Designing an antibody Fv against a bacterial DUF6471 domain-containing protein

Target, a DUF6471 domain-containing protein: MSQDWERKVKGMLKAELKRRDVTYQQLAEKLAVIGVSETPENIANKISRGRFSAVFLVQCLEVIGVTNVRLD

Starting Fv, with each chain numbered sequentially: VH: EVKLVESGEGLVKPGGSLKLSCAASGFTFSTYAMSWVRQTPEKRLDWVAYILLSPSITYYADTVKGRFTISRDNARNTLYLQMSSLKSEDTAMYYCTRLDLTRTSGLLDVWGTGTTVTVSS VL: DIVMTQSQKFMSTSVGDRVSVTCKASQNVGSMLAWYQQKSGQSPKVVIYSASNRYSGVPDRFTGSGSGTDFTLTISNVQSEDLAEYFCHQYSGVPQTFGGGTKLEIK

All structures and binding effects here are predicted by computer rather than measured.

Trial 1. Is light-chain p.Tyr91Val predicted to raise, lower or preserve binding? Result: It raises predicted binding, and this design becomes the incumbent, the best so far. In CDR-L3, tyrosine only grazes target Val33, whereas valine packs against it, suggesting that a compact nonpolar group fits better. CDR-H3 contacts shift too. Heavy-chain Leu99 leaves target Val33, heavy-chain Leu101 and Thr104 gain contacts with target Lys30, and heavy-chain Ser105 moves its hydrogen bond from that lysine to target Glu29.

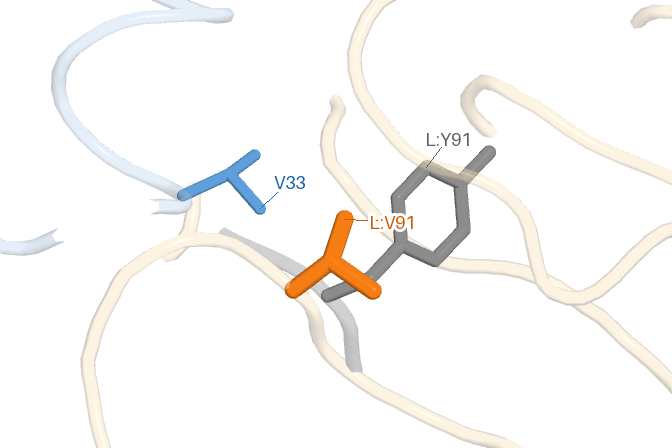
Light-chain p.Tyr91Val beside target Val33, with the old side chain gray, the new one orange and the target blue. In every panel, a dashed line is a polar contact in that particular model; the text follows the consensus of the predictions, so the two can differ.

Trial 2. Could heavy-chain p.Ser54Tyr boost binding to the target? Result: No, it is predicted to reduce binding, and the incumbent stays. This CDR-H2 serine hydrogen-bonds to target Glu62 through its backbone and its hydroxyl. Tyrosine hardly meets the glutamate, probably because its long ring cannot reproduce that close geometry.

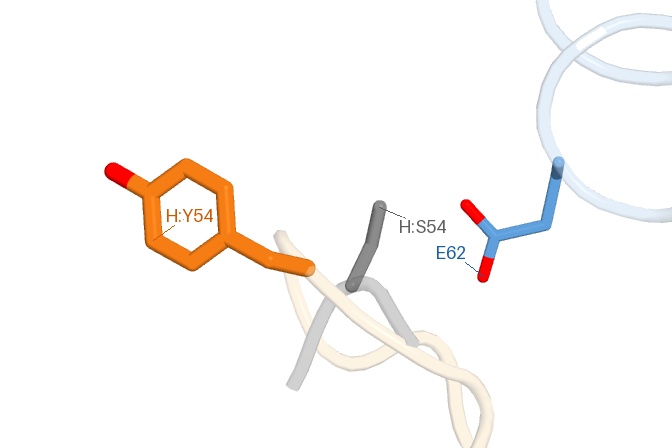
Heavy-chain p.Ser54Tyr beside target Glu62.

Trial 3. What's the binding verdict on heavy-chain p.Tyr50Lys? Result: Indifferent, with no real change predicted, so the edit is not kept. The CDR-H2 tyrosine only brushes target Val33, while lysine hydrogen-bonds to that residue's backbone. However, heavy-chain Leu101 stops packing against target Lys30 and heavy-chain Thr104 loses its bond there, which may cancel the gain.

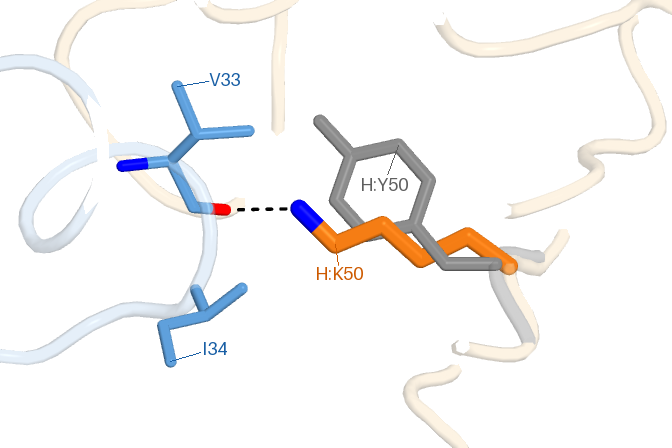
Heavy-chain p.Tyr50Lys with target Val33 and Ile34.

Trial 4. Does heavy-chain p.Gly106Arg raise, lower or preserve binding? Result: It lowers predicted binding sharply and is dropped. This CDR-H3 glycine makes marginal contact with target Val33. The arginine variant cannot be placed reliably on the target, so its contacts are unknown. A plausible reading is that a long, charged side chain has no room here.

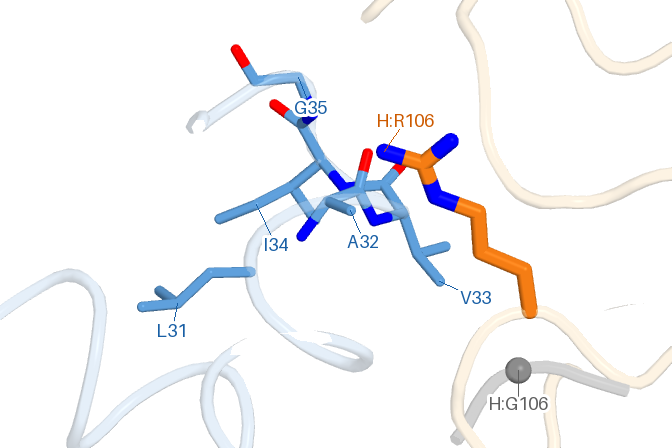
Heavy-chain p.Gly106Arg laid onto the incumbent's pose, with target Leu31 through Gly35.

Trial 5. Could heavy-chain p.Leu101Ile + light-chain p.Val94Ile strengthen binding? Result: Yes, stronger binding is predicted, and both edits enter the incumbent. In CDR-H3, heavy-chain Ile101 keeps leucine's backbone hydrogen bond to target Lys30 and its packing against target Lys30, Val33 and Val63. In CDR-L3, light-chain Ile94 retains target Ile34 and also reaches Gly35, while light-chain Met32 picks up target Ala32. Closer nonpolar packing may explain the gain, but this trial cannot apportion it between the edits.

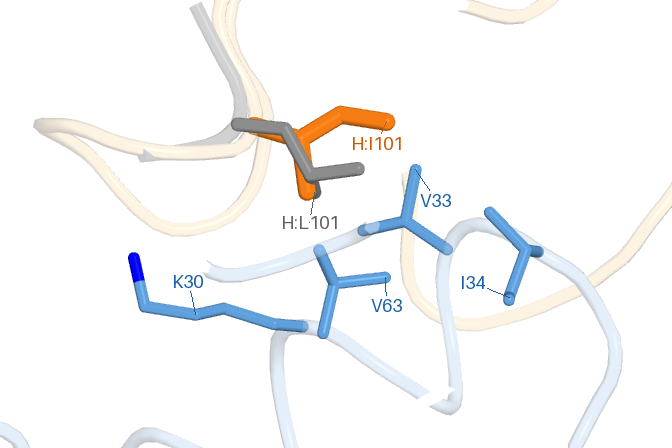
Heavy-chain p.Leu101Ile among target Lys30, Val33, Ile34 and Val63.

Trial 6. What's the verdict on heavy-chain p.Leu52Arg + p.Gly106Thr? Result: Unfavorable, with far weaker predicted binding, so the incumbent stands. Before the edits, heavy-chain Leu52 in CDR-H2 rests against target Ile34 and Glu62, and heavy-chain Gly106 skims target Val33. Afterward, no dependable arrangement of the complex emerges. Charge beside a nonpolar residue, crowding of CDR-H3, or both could be responsible.

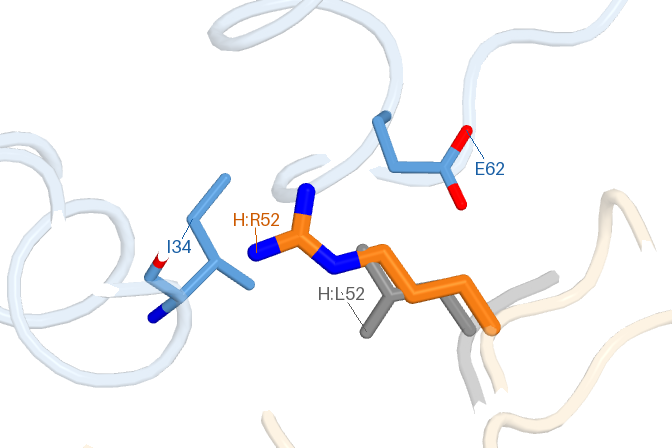
Heavy-chain p.Leu52Arg laid onto the incumbent's pose, with target Ile34 and Glu62.

Trial 7. Will heavy-chain p.Tyr59Glu + light-chain p.Val91Gly raise, lower or preserve binding? Result: The pair lowers predicted binding and is set aside. Heavy-chain Tyr59 in CDR-H2 lies against target Ile34 and hydrogen-bonds to its backbone, while glutamate finds no lasting contact. Glycine at light-chain position 91 gives up most of valine's contact with target Val33. Each edit removes nonpolar packing, so either could account for the decline.

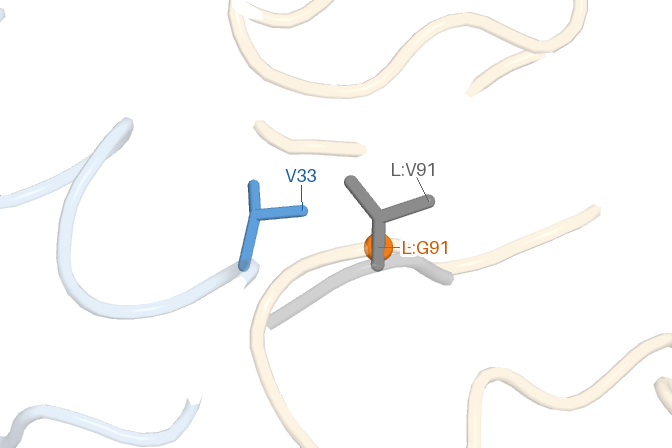
Light-chain p.Val91Gly beside target Val33.

Trial 8. Could heavy-chain p.Tyr50Phe boost binding? Result: Yes, it is expected to, and it joins the incumbent. Going into this trial, the tyrosine is modelled with a hydrogen bond to the backbone of target Val33. Phenylalanine, lacking the hydroxyl, packs against target Ile34 instead. Since lysine also bonded to that backbone without benefit, nonpolar contact seems worth more here than the hydrogen bond.

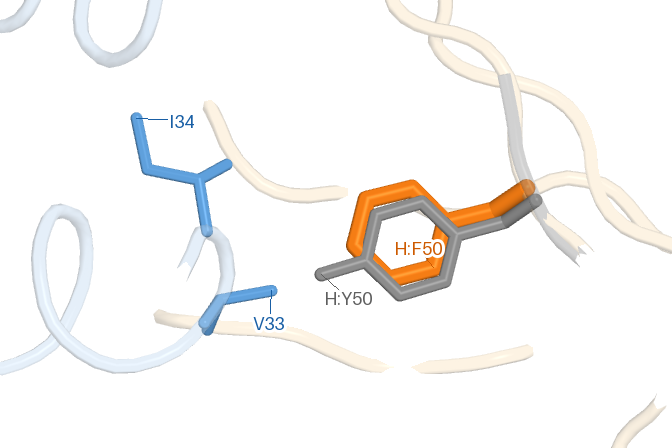
Heavy-chain p.Tyr50Phe with target Val33 and Ile34.

Trial 9. What's the binding verdict on light-chain p.Met32Asn? Result: Unfavorable, with weaker computed binding, so methionine stays. From CDR-L1, methionine lies against target Glu29 and Ala32. Asparagine still packs against the glutamate and adds a hydrogen bond to its backbone, but loses the alanine. The polar bond apparently does not repay the lost nonpolar contact.

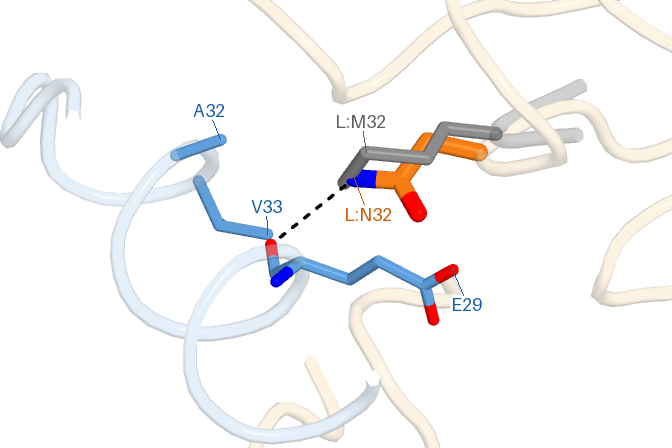
Light-chain p.Met32Asn near target Glu29, Ala32 and Val33.

Trial 10. Does light-chain p.Met32Arg raise, lower or preserve binding? Result: It greatly lowers predicted binding and is discarded. Arginine touches target Glu29 without forming a salt bridge and, like asparagine, loses target Ala32. Light-chain Val91 also comes off target Val33, and heavy-chain Thr104 loses its bond to target Lys30. This wider disturbance may explain the heavier cost.

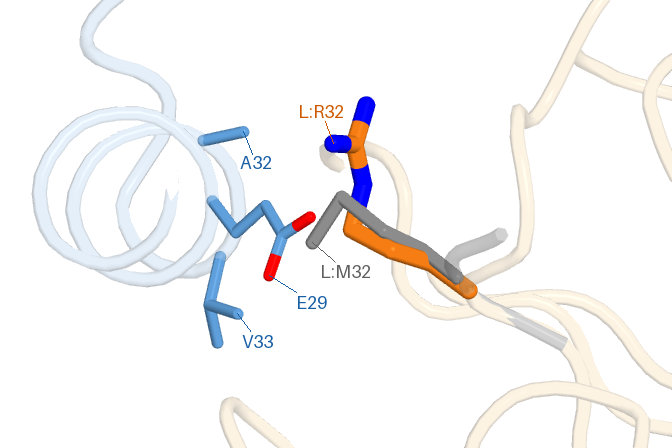
Light-chain p.Met32Arg near target Glu29, Ala32 and Val33.

Trial 11. Could heavy-chain p.Ser105Tyr tighten the hold on the target? Result: No, binding is predicted to fall steeply, and the incumbent remains. The CDR-H3 serine hydrogen-bonds to target Glu29. Tyrosine bonds to target Gln26 instead and spreads over Gln26, Glu29 and Lys30. Meanwhile, heavy-chain Ile101 and Thr104 lose their backbone bonds to target Lys30, and light-chain Val91 loses target Val33. The ring probably wins its contacts by displacing the loop.

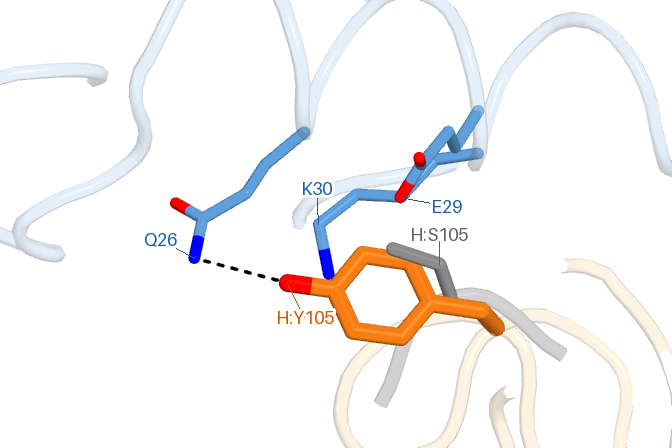
Heavy-chain p.Ser105Tyr with target Gln26, Glu29 and Lys30.

Trial 12. What's the verdict on light-chain p.Ile94Leu? Result: Indifferent, with predicted binding about level, so isoleucine is retained. Isoleucine contacts target Ile34 and Gly35, while leucine keeps only the glycine. This position appears tolerant of how its nonpolar side chain branches.

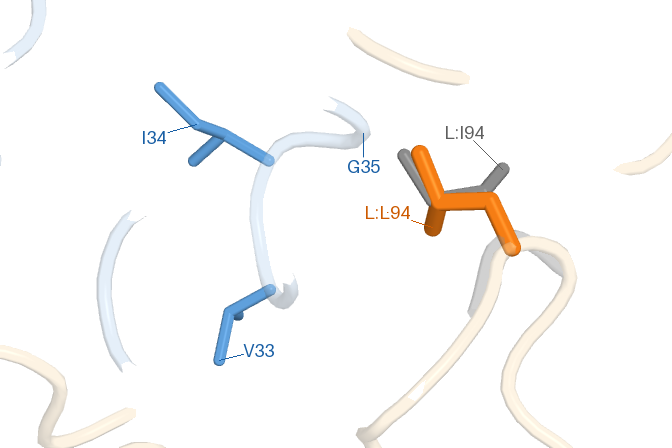
Light-chain p.Ile94Leu beside target Val33, Ile34 and Gly35.

Trial 13. Will heavy-chain p.Ile101Phe raise, lower or preserve binding? Result: It lowers modelled binding by a wide margin and is not adopted. Phenylalanine keeps the same contacts with target Lys30, Val33 and Val63, so these do not explain the fall. Next door, however, heavy-chain Thr102 loses its backbone bond to target Lys30 and its packing against target Ile64, and light-chain Ile94 leaves target Gly35. The larger ring may push its surroundings out of place.

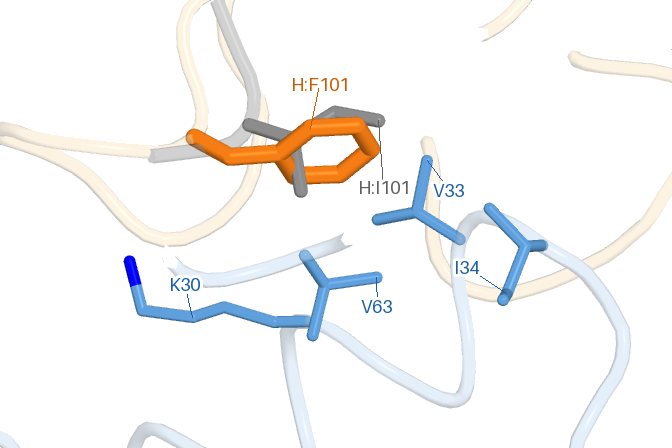
Heavy-chain p.Ile101Phe among target Lys30, Val33, Ile34 and Val63.

Trial 14. Could heavy-chain p.Gly106Asn boost binding? Result: No, a large reduction is predicted, and glycine stays. Where glycine scarcely meets target Val33, asparagine packs against it and hydrogen-bonds to target Lys30. Yet heavy-chain Thr102 and Thr104 lose their backbone bonds to that lysine, and heavy-chain Ser105 loses its bond to target Glu29. Adding a side chain seems to distort CDR-H3.

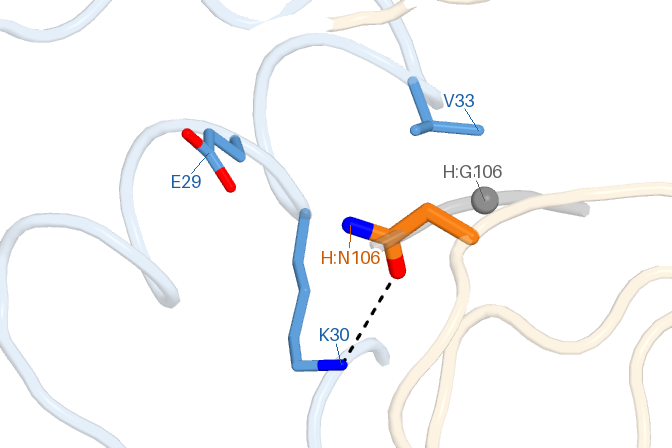
Heavy-chain p.Gly106Asn with target Glu29, Lys30 and Val33.

Trial 15. What's the binding verdict on light-chain p.Ile94Val? Result: Indifferent, with no real change expected, and the incumbent keeps isoleucine. Restoring the starting valine preserves contact with target Ile34 and gives up target Gly35. This suggests that heavy-chain p.Leu101Ile supplies most of the gain in trial 5, although the comparison now includes heavy-chain Phe50.

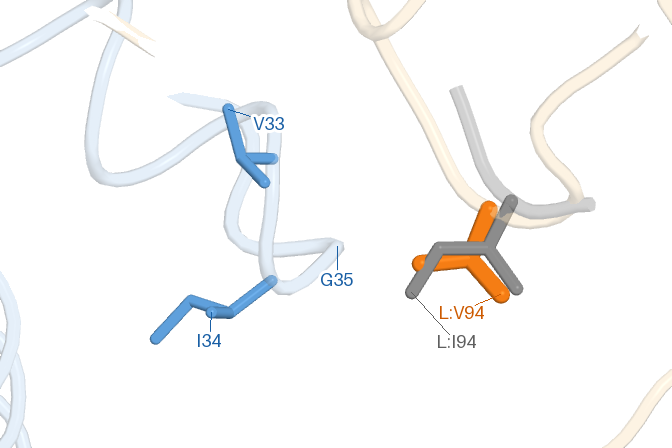
Light-chain p.Ile94Val beside target Val33, Ile34 and Gly35.

Trial 16. Does heavy-chain p.Gly106Val raise, lower or preserve binding? Result: It lowers predicted binding severely and is rejected. Valine packs against target Val33, which glycine only skirts, but heavy-chain Thr102 loses its backbone bond to target Lys30 and heavy-chain Ser105 parts from target Glu29. Charged, polar and nonpolar replacements all fare badly, so the loop probably depends on glycine's small size or backbone freedom.

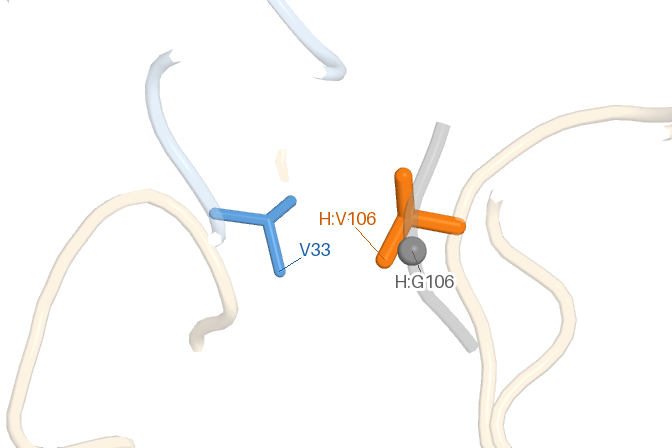
Heavy-chain p.Gly106Val beside target Val33.

Trial 17. Could heavy-chain p.Ser105Lys strengthen binding? Result: No, much weaker binding is predicted, so serine remains. Lysine replaces the hydrogen bond to target Glu29 with a salt bridge. As with tyrosine here, though, heavy-chain Thr104 loses its bond to target Lys30 and light-chain Val91 loses target Val33. Small size appears to matter more than complementary charge.

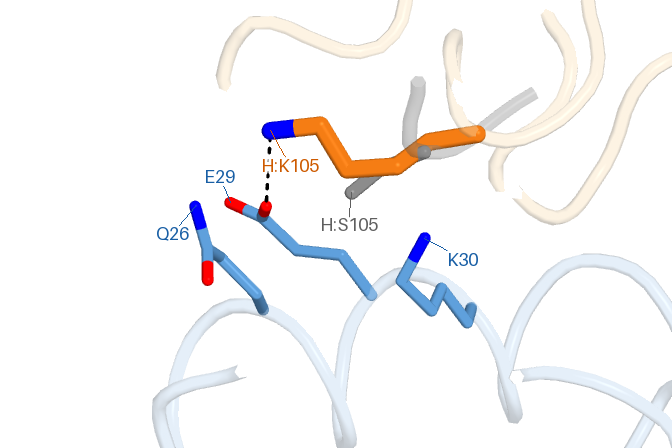
Heavy-chain p.Ser105Lys with target Gln26, Glu29 and Lys30.

Trial 18. What's the verdict on heavy-chain p.Tyr59Met + light-chain p.Val91Lys? Result: Unfavorable, with far weaker computed binding, and neither edit is kept. Methionine merely brushes target Ile34, losing tyrosine's packing and hydrogen bond. Lysine only grazes target Ala32 and Val33, where valine sat against the latter. Heavy-chain Thr104 and Ser105 also release target Lys30 and Glu29, respectively. Charge beside a nonpolar patch may be costly, but the edits' effects cannot be separated.

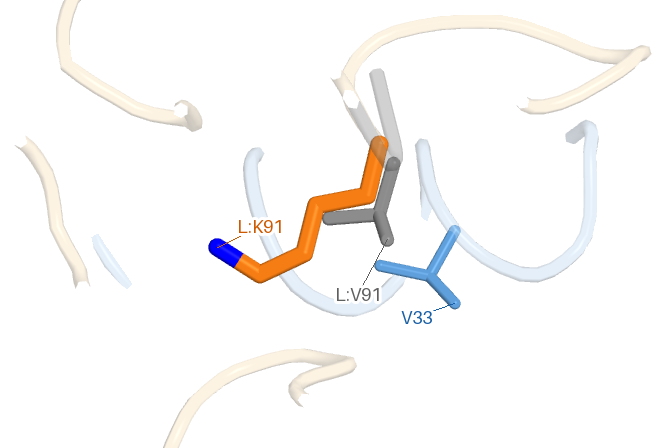
Light-chain p.Val91Lys beside target Val33.

Which design comes out best? It is the incumbent from trial 8, which carries heavy-chain p.Tyr50Phe + p.Leu101Ile and light-chain p.Tyr91Val + p.Val94Ile and is predicted to bind far better than the start, with a confidently modelled interface.

Final Fv: VH: EVKLVESGEGLVKPGGSLKLSCAASGFTFSTYAMSWVRQTPEKRLDWVAFILLSPSITYYADTVKGRFTISRDNARNTLYLQMSSLKSEDTAMYYCTRLDITRTSGLLDVWGTGTTVTVSS VL: DIVMTQSQKFMSTSVGDRVSVTCKASQNVGSMLAWYQQKSGQSPKVVIYSASNRYSGVPDRFTGSGSGTDFTLTISNVQSEDLAEYFCHQVSGIPQTFGGGTKLEIK

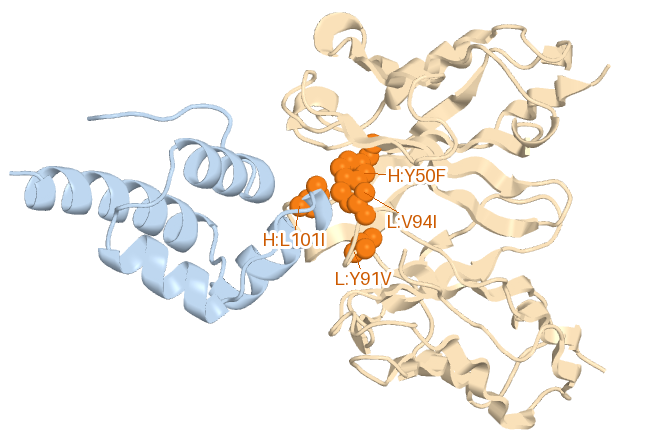
The whole final complex, with the target pale blue, the binder pale orange and side chains that differ from the start as orange spheres.

What does this target want from a binder? The predictions favor nonpolar cover for target Val33 and Ile34 on this mostly helical site. Compact, branched light-chain Val91 and heavy-chain Ile101 suit the valine, while heavy-chain Phe50, Leu52 and Tyr59 meet the isoleucine, though the last two are tested only in paired edits. Light-chain position 94 accepts valine, isoleucine or leucine, and light-chain position 32 favors methionine, which reaches target Ala32.

Around that patch, the predictions favor hydrogen bonds from backbone and small side chains. Heavy-chain Leu53 and Ser54 engage target Glu62, the backbone of heavy-chain Ile101, Thr102 and Thr104 holds target Lys30, and heavy-chain Ser105 bonds to target Glu29, with glycine preferred at heavy-chain position 106. They disfavor aromatic bulk at heavy-chain positions 54, 101 and 105, and long positive side chains at heavy-chain position 105 or light-chain position 32, despite the nearby glutamate. A new contact, even a salt bridge, is expected to be a poor trade when it unsettles the hydrogen bonds of CDR-H3.